Researcher: A phenylalanine on one of the target's helices lies against several binder side chains at once, which makes it the landmark of this site. The target is an arthropod cytochrome b-c1 complex subunit 7, and the binder is a nanobody, numbered sequentially along its chain.

Target sequence: MAFRQFVQKYVATKGVKRWFFNRMAYNQYGLYRDDLFYETPEVQEAVRRLPQEIQDARVYRIQRAFQLSISQSVLPKEEWTKFEDDLSNHYLQPYIDEVKREKKEKDLWAKMH

Starting nanobody: QVQLVETGGGLVQAGGSLRLSCVASGGDFYPFIMGWFRQAPGKERDFVAGINLINGKTYYQDSVKGRFTISRDNAKNTVYLQMNSLKPEDTAVYYCKALVVELGDDIVLYDVWGRGTLVTVSS

The two are predicted to dock like this:
């Protein structure tokens, strides 16, 4: 078995993904992956569609991360975003996917007319 | 790799003004937070001013409120620190810091520091 194939299998395991998660640093600021999308027009629209409670929580997490950054600190380790919680809370992705699908369908209709 | 470059430091008389600039450049990234820290001789690096680039909210250390103003030019990935009514206590090396999101196969959040620019305020 080739060394490269072994490394690729190992990198794909859930344990290795957890190790990389802890190295990305955003968990130490209490952020979720979906808090970090660049605000393109599609992302801005996706955010607008979120339930208000989710929007407010996102704003809070981002403001908290700002405060931690300017104080050169991170959350206590027990408050860090956990890998399983982040994995299960890709809250914005379905809305981004829907916005992109709608744009693709709108563009197709425009070409047909 | 993202790099920060500070300019605008120098020697100024007490009561004078200086404007510092920090330009962020590099690959495929965007700054999430940018700010200024300073380190006087024999002291630890200390927060001066910061800006949240998502909502534009600014923060200042109490000792500089009313005298210093942070602002931004997002088109140039640049933040500015306007320093007025300078005092000898403001003498320090001023560092730009950014908390950046780097885009690639994975989304990565990390701090970047500039090399610093010296500000000397004479009495």
């Amino acid at each position: 078995m080739a060394f490269r194939q072994f490394v690729q299998k190992y990198v794909a395991t859930k344990g290795v993904k957890r190790w990389f998660f802890n190295r990305m640093a955003y968990n130490q600021y209490g952020l979720y992956r979906d808090d970090l999308f660049y605000e393109t027009p599609e992302v801005q629209e996706a955010v607008r569609r979120l339930p208000q409670e989710i929007q407010d929580a996102r704003v809070y997490r981002i403001q908290r991360a700002f405060q931690l950054s300017i104080s050169q600190s991170v959350l206590p380790k027990e408050e860090w975003t956990k890998f399983e919680d982040d994995l299960s809370n890709h809250y914005l992705q379905p809305y981004i996917d829907e916005v992109k699908r709608e744009k693709k369908e709108k563009d197709l209709w425009a070409k047909m007319h | 790799q993202v790099q920060l470059v500070e300019t605008g430091g120098g020697l100024v008389q007490a009561g004078g003004s200086l404007r510092l600039s920090c330009v962020a450049s590099g690959g495929d990234f965007y700054p999430f937070i940018m700010g200024w820290f300073r380190q006087a001789p024999g002291k630890e690096r200390d927060f001066v001013a910061g800006i949240n680039l998502i909502n534009g909210k600014t923060y200042y250390q109490d000792s500089v409120k009313g005298r210093f103003t942070i602002s931004r030019d997002n088109a140039k990935n640049t933040v500015y620190l306007q320093m007025n009514s300078l005092k000898p206590e403001d003498t320090a090396v001023y560092y730009c810091k950014a908390l950046v999101v780097e885009l690639g196969d994975d989304i990565v959040l990390y701090d970047v520091w500039g090399r610093g620019t010296l500000v000397t305020v004479s009495s």

Modeller: That is the target's Phe66, which meets the binder's Ile33, Asn52 and Tyr59. Elsewhere, CDR3 lies against the target's Met24, Tyr26, Tyr29 and Leu36. All structures and binding effects here are computed, with no experimental measurement behind them.

Researcher: The binder's Val101, in CDR3, only grazes the target's Leu36. How does isoleucine in its place alter recognition?

Modeller: Predicted recognition worsens, and the variant has no reliable pose. There may be little room for an extra carbon, but such a faint contact doesn't explain the result.

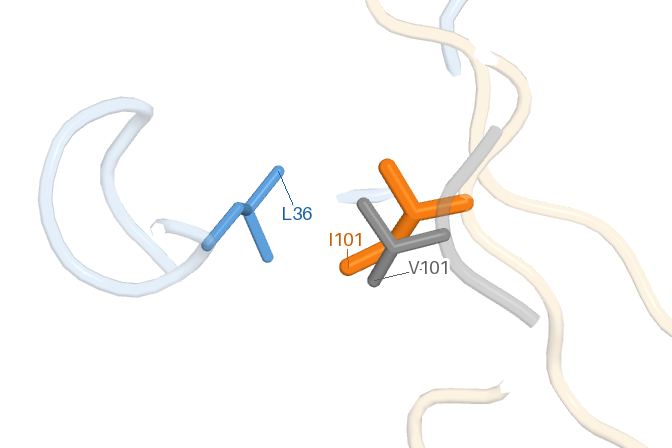
Isoleucine in place of Val101 near Leu36, with the old side chain gray, the new one orange and the target's residues blue. In every panel, a dashed line is a polar contact in that particular model; only those that persist from model to model count as bonds in the text.

Researcher: Tyr30, in CDR1, hydrogen-bonds to the backbone of the target's Leu36, Phe37 and Tyr38, and rests against Tyr38. Is serine in its place an improvement?

Modeller: No, a predicted regression, with the binder's position left uncertain. Serine keeps a hydroxyl, but is probably too short to carry it to that loop.

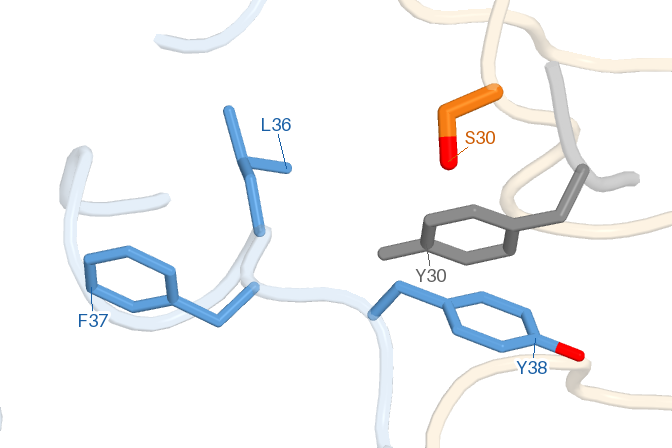
Serine in place of Tyr30, with the target's Leu36, Phe37 and Tyr38.

Researcher: Leu109, in CDR3, lies against the target's Tyr26 and Tyr29, and its backbone hydrogen-bonds to that of Met24. How would glutamate there change engagement?

Modeller: It weakens predicted engagement, and no dependable pose emerges. Burying a charge against aromatic rings probably costs more in lost water contacts than it returns.

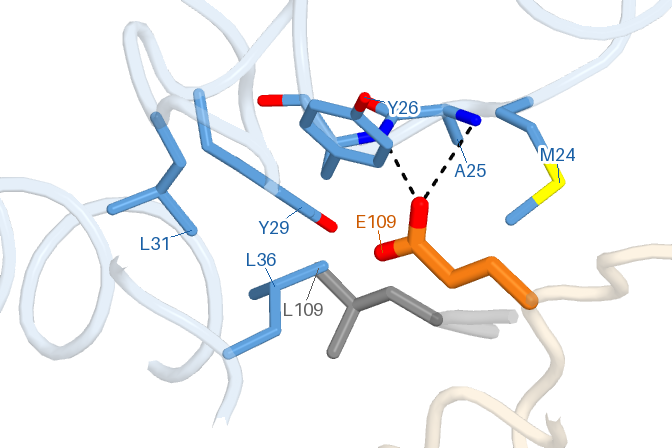
Glutamate in place of Leu109, near the target's Met24, Tyr26 and Tyr29.

Researcher: Tyr59, in CDR2, sits against the target's Phe66 and Ile70. Is tryptophan in its place an improvement or a regression?

Modeller: A predicted regression, without a trustworthy pose. The broad, rigid double ring may be hard to fit against this helix.

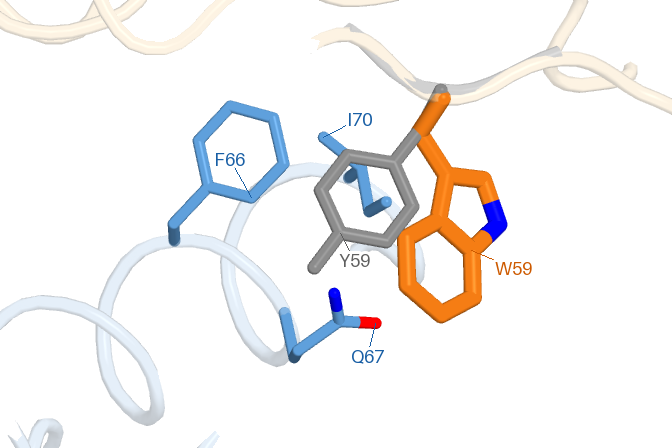
Tryptophan in place of Tyr59, overlaid on the earlier pose beside the target's Phe66, Gln67 and Ile70.

Researcher: How does lysine in place of Leu109, the residue against the target's Tyr26 and Tyr29, alter recognition?

Modeller: Recognition worsens in the prediction, and the pose is unresolved. Both charges fare badly, which suggests this patch prefers a nonpolar partner.

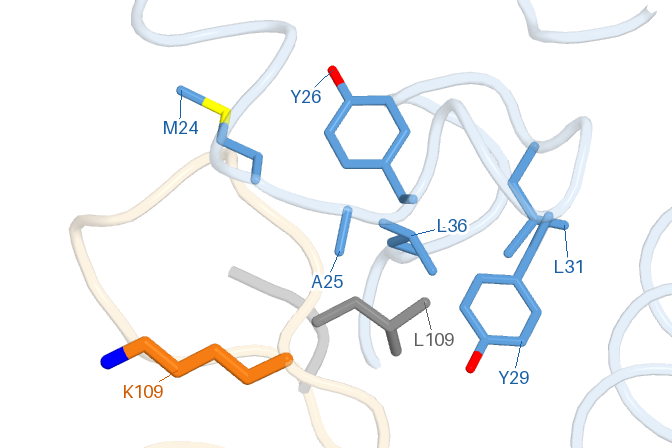
Lysine in place of Leu109, overlaid on the earlier pose near the target's Met24, Tyr26 and Tyr29.

Researcher: Does phenylalanine in place of Tyr59, against the target's Phe66 and Ile70, improve binding?

Modeller: No; predicted binding is about the same, so tyrosine stays. The hydroxyl seems to add little in this design, though an uncertain pose makes that tentative.

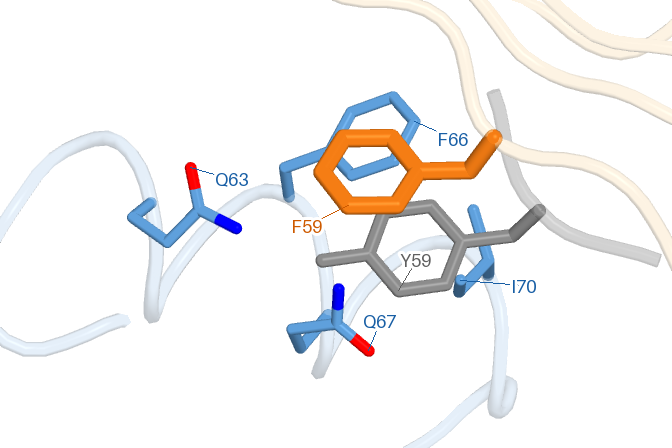
Phenylalanine in place of Tyr59, with the target's Gln63, Phe66, Gln67 and Ile70.

Researcher: Lys97, in CDR3, hydrogen-bonds to the backbone of the target's Ser69. How would glutamate in its place change engagement?

Modeller: It weakens modelled engagement and leaves no convincing pose. Lysine can donate a hydrogen bond to a backbone carbonyl and glutamate cannot, so that link is probably lost.

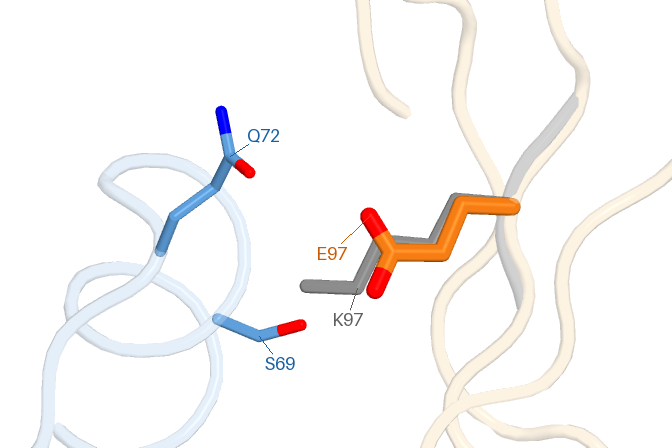
Glutamate in place of Lys97, overlaid on the earlier pose near the target's Ser69 and Gln72.

Researcher: Ile33, in CDR1, touches the target's Phe66. Is phenylalanine in its place an improvement or a regression?

Modeller: A predicted improvement, making this the best design so far. Phe33 keeps that contact and reaches the target's Ile70, while the binder's Asp111 gains a hydrogen bond to the target's Tyr29. The larger ring probably covers the helix's hydrophobic face more fully.

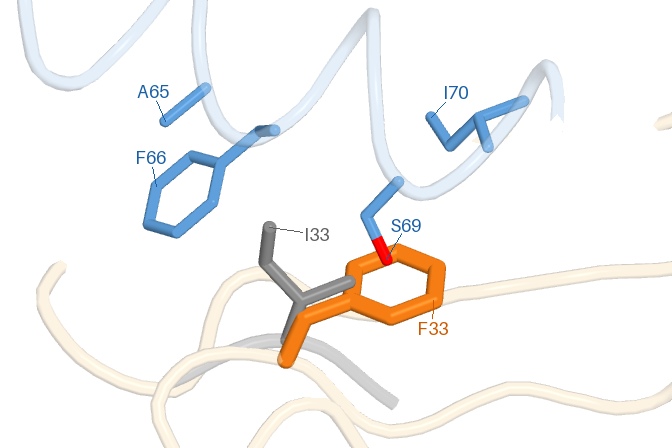
Phenylalanine in place of Ile33, with the target's Ala65, Phe66, Ser69 and Ile70.

Researcher: With Phe33 carried forward, Tyr30 bonds to the backbone of the target's Leu36 and Tyr38 and still leans on Tyr38. How does leucine there alter recognition?

Modeller: Predicted recognition worsens sharply, with no settled pose. Leucine offers hydrophobic bulk but no side-chain hydrogen bonding. Taken with serine, it suggests the position needs both the ring and the hydroxyl.

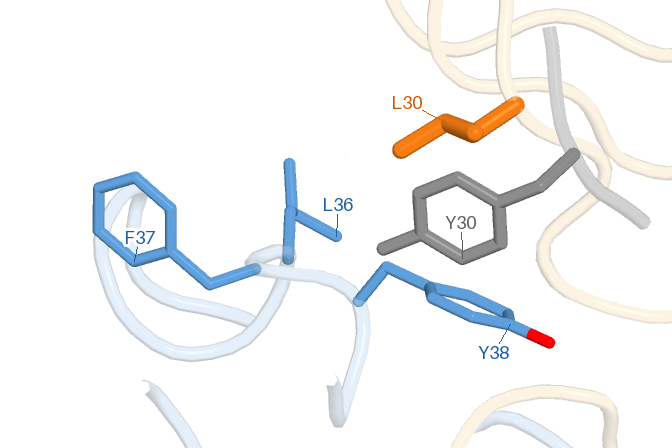
Leucine in place of Tyr30, with the target's Leu36, Phe37 and Tyr38.

Researcher: Leu109 still meets the target's Met24 backbone, Tyr26 and Tyr29. Is valine in its place an improvement?

Modeller: No, a large predicted regression, and the pose is unreliable. With the rest of the binder as it stands, the shorter side chain may fail to span the tyrosines.

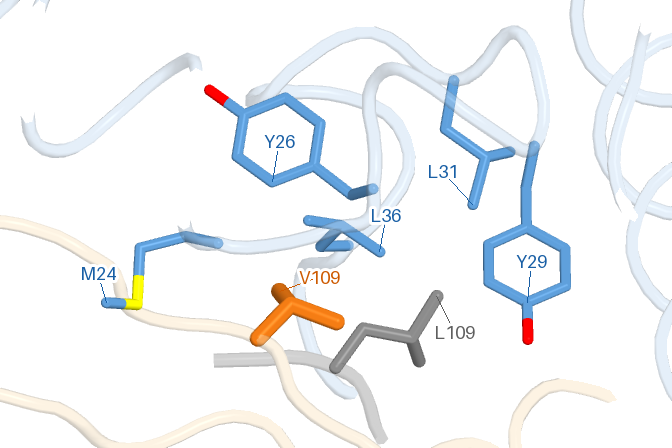
Valine in place of Leu109, near the target's Met24, Tyr26 and Tyr29.

Researcher: This variant has arginine in place of Tyr30, glutamine in place of both Phe33 and Ile107, and aspartate in place of Leu109. On the target, those respectively meet the Leu36 to Tyr38 stretch, Phe66 and Ile70, Arg33 and Leu36, and Met24, Tyr26 and Tyr29. How does engagement change?

Modeller: Predicted engagement is far weaker, with no credible pose. Making so much of the contact surface polar probably strips away hydrophobic packing, but no single mutation can take the blame.

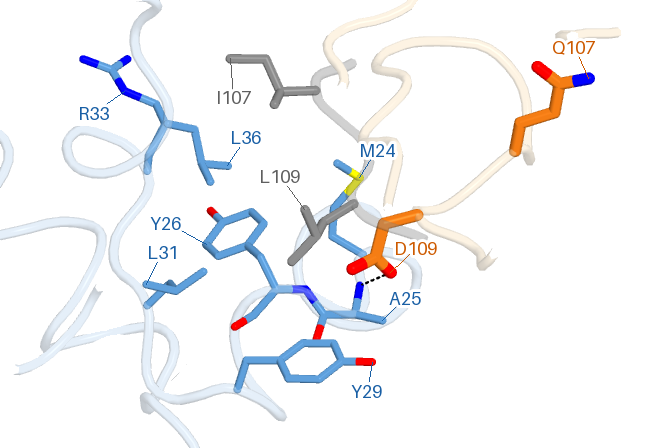
Aspartate in place of Leu109 and glutamine in place of Ile107, near the target's Tyr26, Tyr29, Arg33 and Leu36.

Researcher: Val108, in CDR3, rests on the target's Met24. Is isoleucine in its place an improvement or a regression?

Modeller: Neither; it is predicted to be about on par, so valine stays. Ile108 only brushes Met24, suggesting that added bulk finds little to hold here.

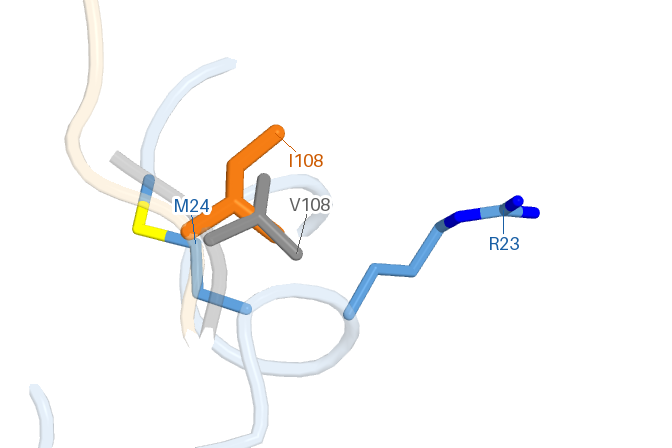
Isoleucine in place of Val108, with the target's Arg23 and Met24.

Researcher: In CDR2, take methionine in place of Asn52, which touches the target's Phe66, and arginine in place of Ile54, which touches its Glu39. Add aspartate in place of Val108, at the target's Met24, and valine in place of Leu109, at its Met24, Tyr26 and Tyr29. How does recognition change?

Modeller: Predicted recognition improves, and all four mutations enter the best design so far. Met52 spreads over the target's Ile62, Gln63 and Phe66. Arg54 touches Ile62 and forms a salt bridge with Glu39, though close to the target's like-charged Arg58. Asp108 hardly meets Met24, while Val109 keeps Tyr26 and makes its backbone bond to the target's Ala25 instead.

The binder's Phe33 also trades the target's Ile70 for Ala65 and Ser69, and Tyr59 gains a hydrogen bond to the target's Gln63. The broader packing and salt bridge are plausible causes, but neither is isolated. Valine at 109 does badly alone, so its effect seems to depend on the accompanying changes.

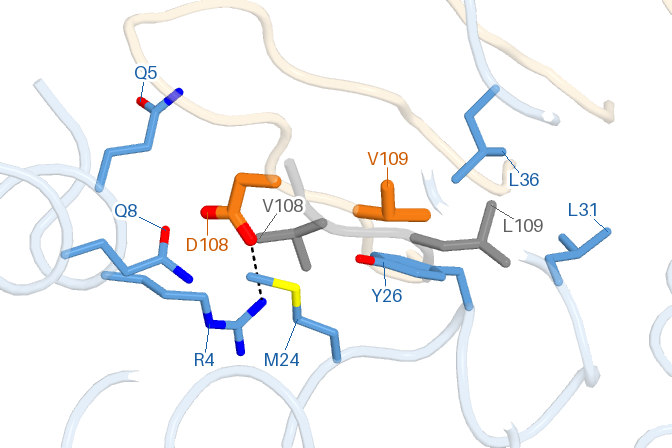
Valine in place of Leu109 and aspartate in place of Val108, near the target's Met24, Tyr26, Leu31 and Leu36.

Researcher: Tyr59 now hydrogen-bonds to the target's Gln63 and lies against Gln63 and Phe66. Is lysine in its place an improvement?

Modeller: Yes, a large predicted improvement, and it becomes the best design so far. Lys59 gives up Gln63 and lies along the target's Phe66 and Ile70. Its flexible carbon chain may follow the helix better than a ring does, leaving the charge in water. The contacts alone don't explain so large a gain.

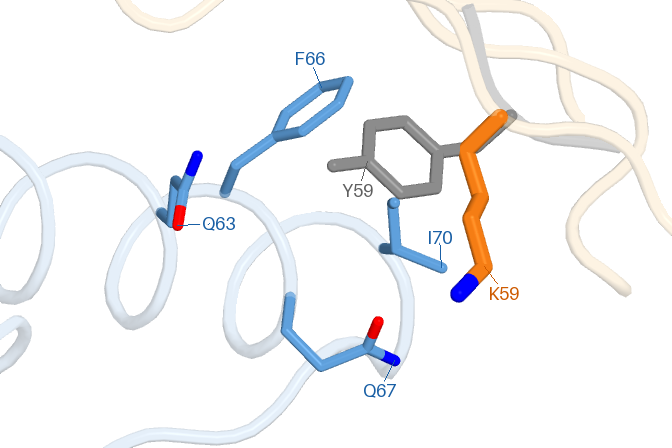
Lysine in place of Tyr59, with the target's Gln63, Phe66, Gln67 and Ile70.

Researcher: Leu99, in CDR3, sits against the target's Tyr29. How would methionine in its place change engagement?

Modeller: It weakens predicted engagement, so leucine stays. Met99 still touches Tyr29. The binder's Tyr30 gains a bond to the target's Phe37 backbone, while Met52 loses the target's Gln63. Those shifts don't clearly explain the result, though leucine's compact branch may fit better.

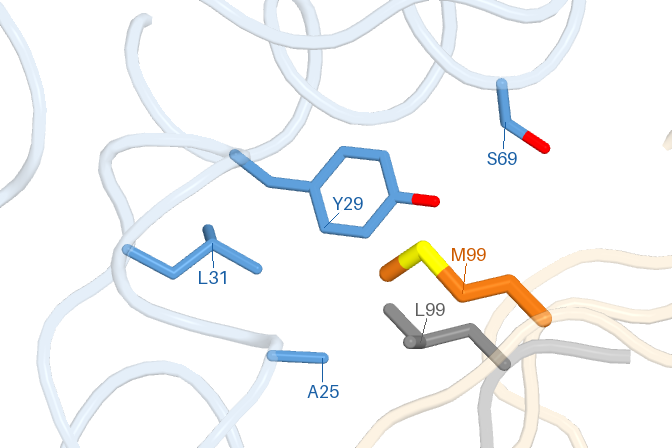
Methionine in place of Leu99, with the target's Ala25, Tyr29, Leu31 and Ser69.

Researcher: Tyr30 bonds to the backbone of the target's Leu36 and Tyr38 and touches its Phe37 and Tyr38. Is arginine in its place an improvement or a regression?

Modeller: A large predicted regression. Arg30 keeps only the contact with Tyr38, and the backbone bonds are gone. Length and hydrogen-bond donors apparently aren't enough without tyrosine's geometry.

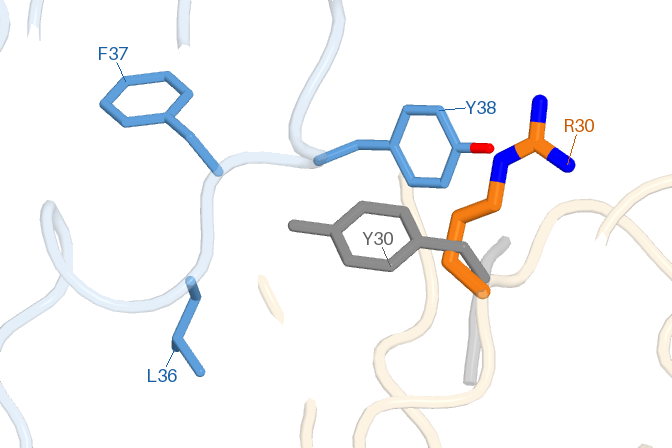
Arginine in place of Tyr30, with the target's Leu36, Phe37 and Tyr38.

Researcher: Consider methionine in place of Arg54, tyrosine in place of Leu99, alanine in place of Val101 and leucine in place of Val109. On the target, those respectively meet Glu39 and Ile62, Tyr29, Leu36, and Ala25 and Tyr26. How does recognition change?

Modeller: Predicted recognition is much worse, and the binder cannot be placed with confidence. Methionine cannot form the salt bridge, and three CDR3 side chains change size together. Any of these could contribute.

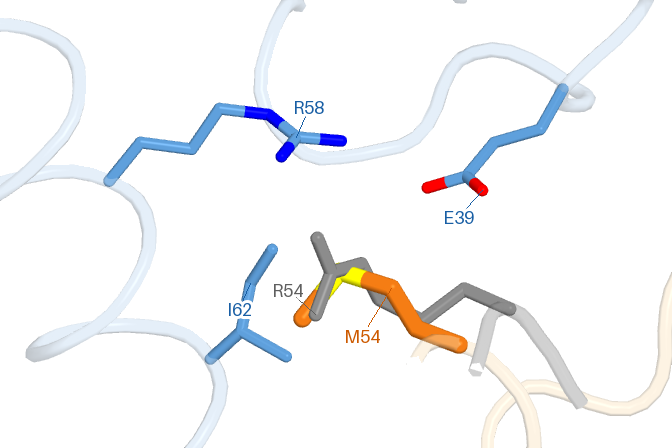
Methionine in place of Arg54, with the target's Glu39, Arg58 and Ile62.

Researcher: Asp111, in CDR3, hydrogen-bonds to the target's Tyr29. Is serine in its place an improvement?

Modeller: No, a predicted regression. Ser111 scarcely reaches Tyr29, and the binder's Val101 loses the target's Leu36. Aspartate's longer reach probably secures the tyrosine hydroxyl and helps steady CDR3.

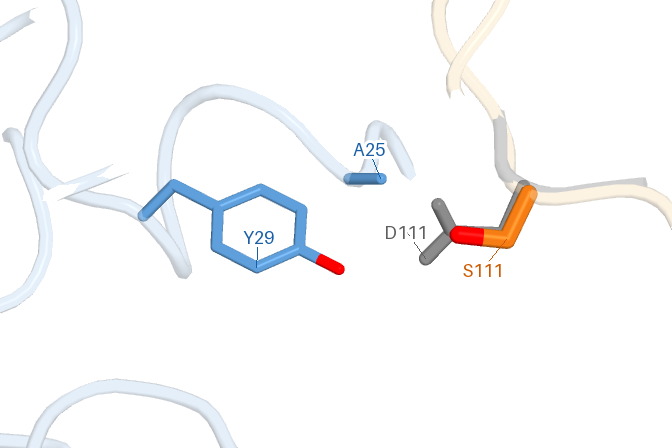
Serine in place of Asp111, with the target's Ala25 and Tyr29.

Researcher: Which design is best overall?

Modeller: The one carrying Phe33, Met52, Arg54, Lys59, Asp108 and Val109. It is predicted to bind far better than the starting nanobody, with a confidently modelled interface.

Final sequence: QVQLVETGGGLVQAGGSLRLSCVASGGDFYPFFMGWFRQAPGKERDFVAGIMLRNGKTKYQDSVKGRFTISRDNAKNTVYLQMNSLKPEDTAVYYCKALVVELGDDIDVYDVWGRGTLVTVSS

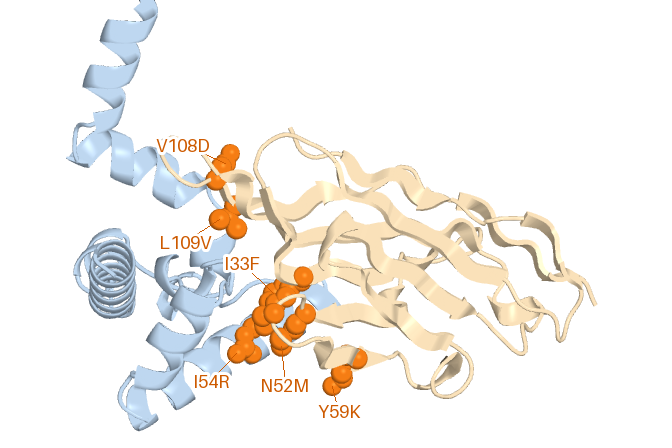
The final complex, with the target pale blue, the binder pale orange and the side chains that differ from the start as orange spheres.

Researcher: What does this target want from a binder?

Modeller: The predictions favor broad nonpolar coverage of the target's helix from Ile62 to Ile70. That means an aromatic ring at binder position 33 and flexible lysine at 59, supported by framework Phe37 and Phe47 against the target's Ile70. Methionine at 52 and arginine at 54, paired with the target's Glu39, are favored only as part of a group.

They also favor well-placed hydrogen bonds: the binder's Tyr30 to the target's Leu36 and Tyr38 backbone, Lys97 to the Ser69 backbone, and Asp111 to Tyr29. CDR3 does best with modest aliphatic side chains: leucine at 99, valine at 101, and leucine or valine at 109, depending on the surrounding mutations.

The predictions advise against replacing Tyr30, putting either charge at 109, reversing the charge at 97, shortening Asp111, placing tryptophan at 59, or making the hydrophobic contacts polar all at once.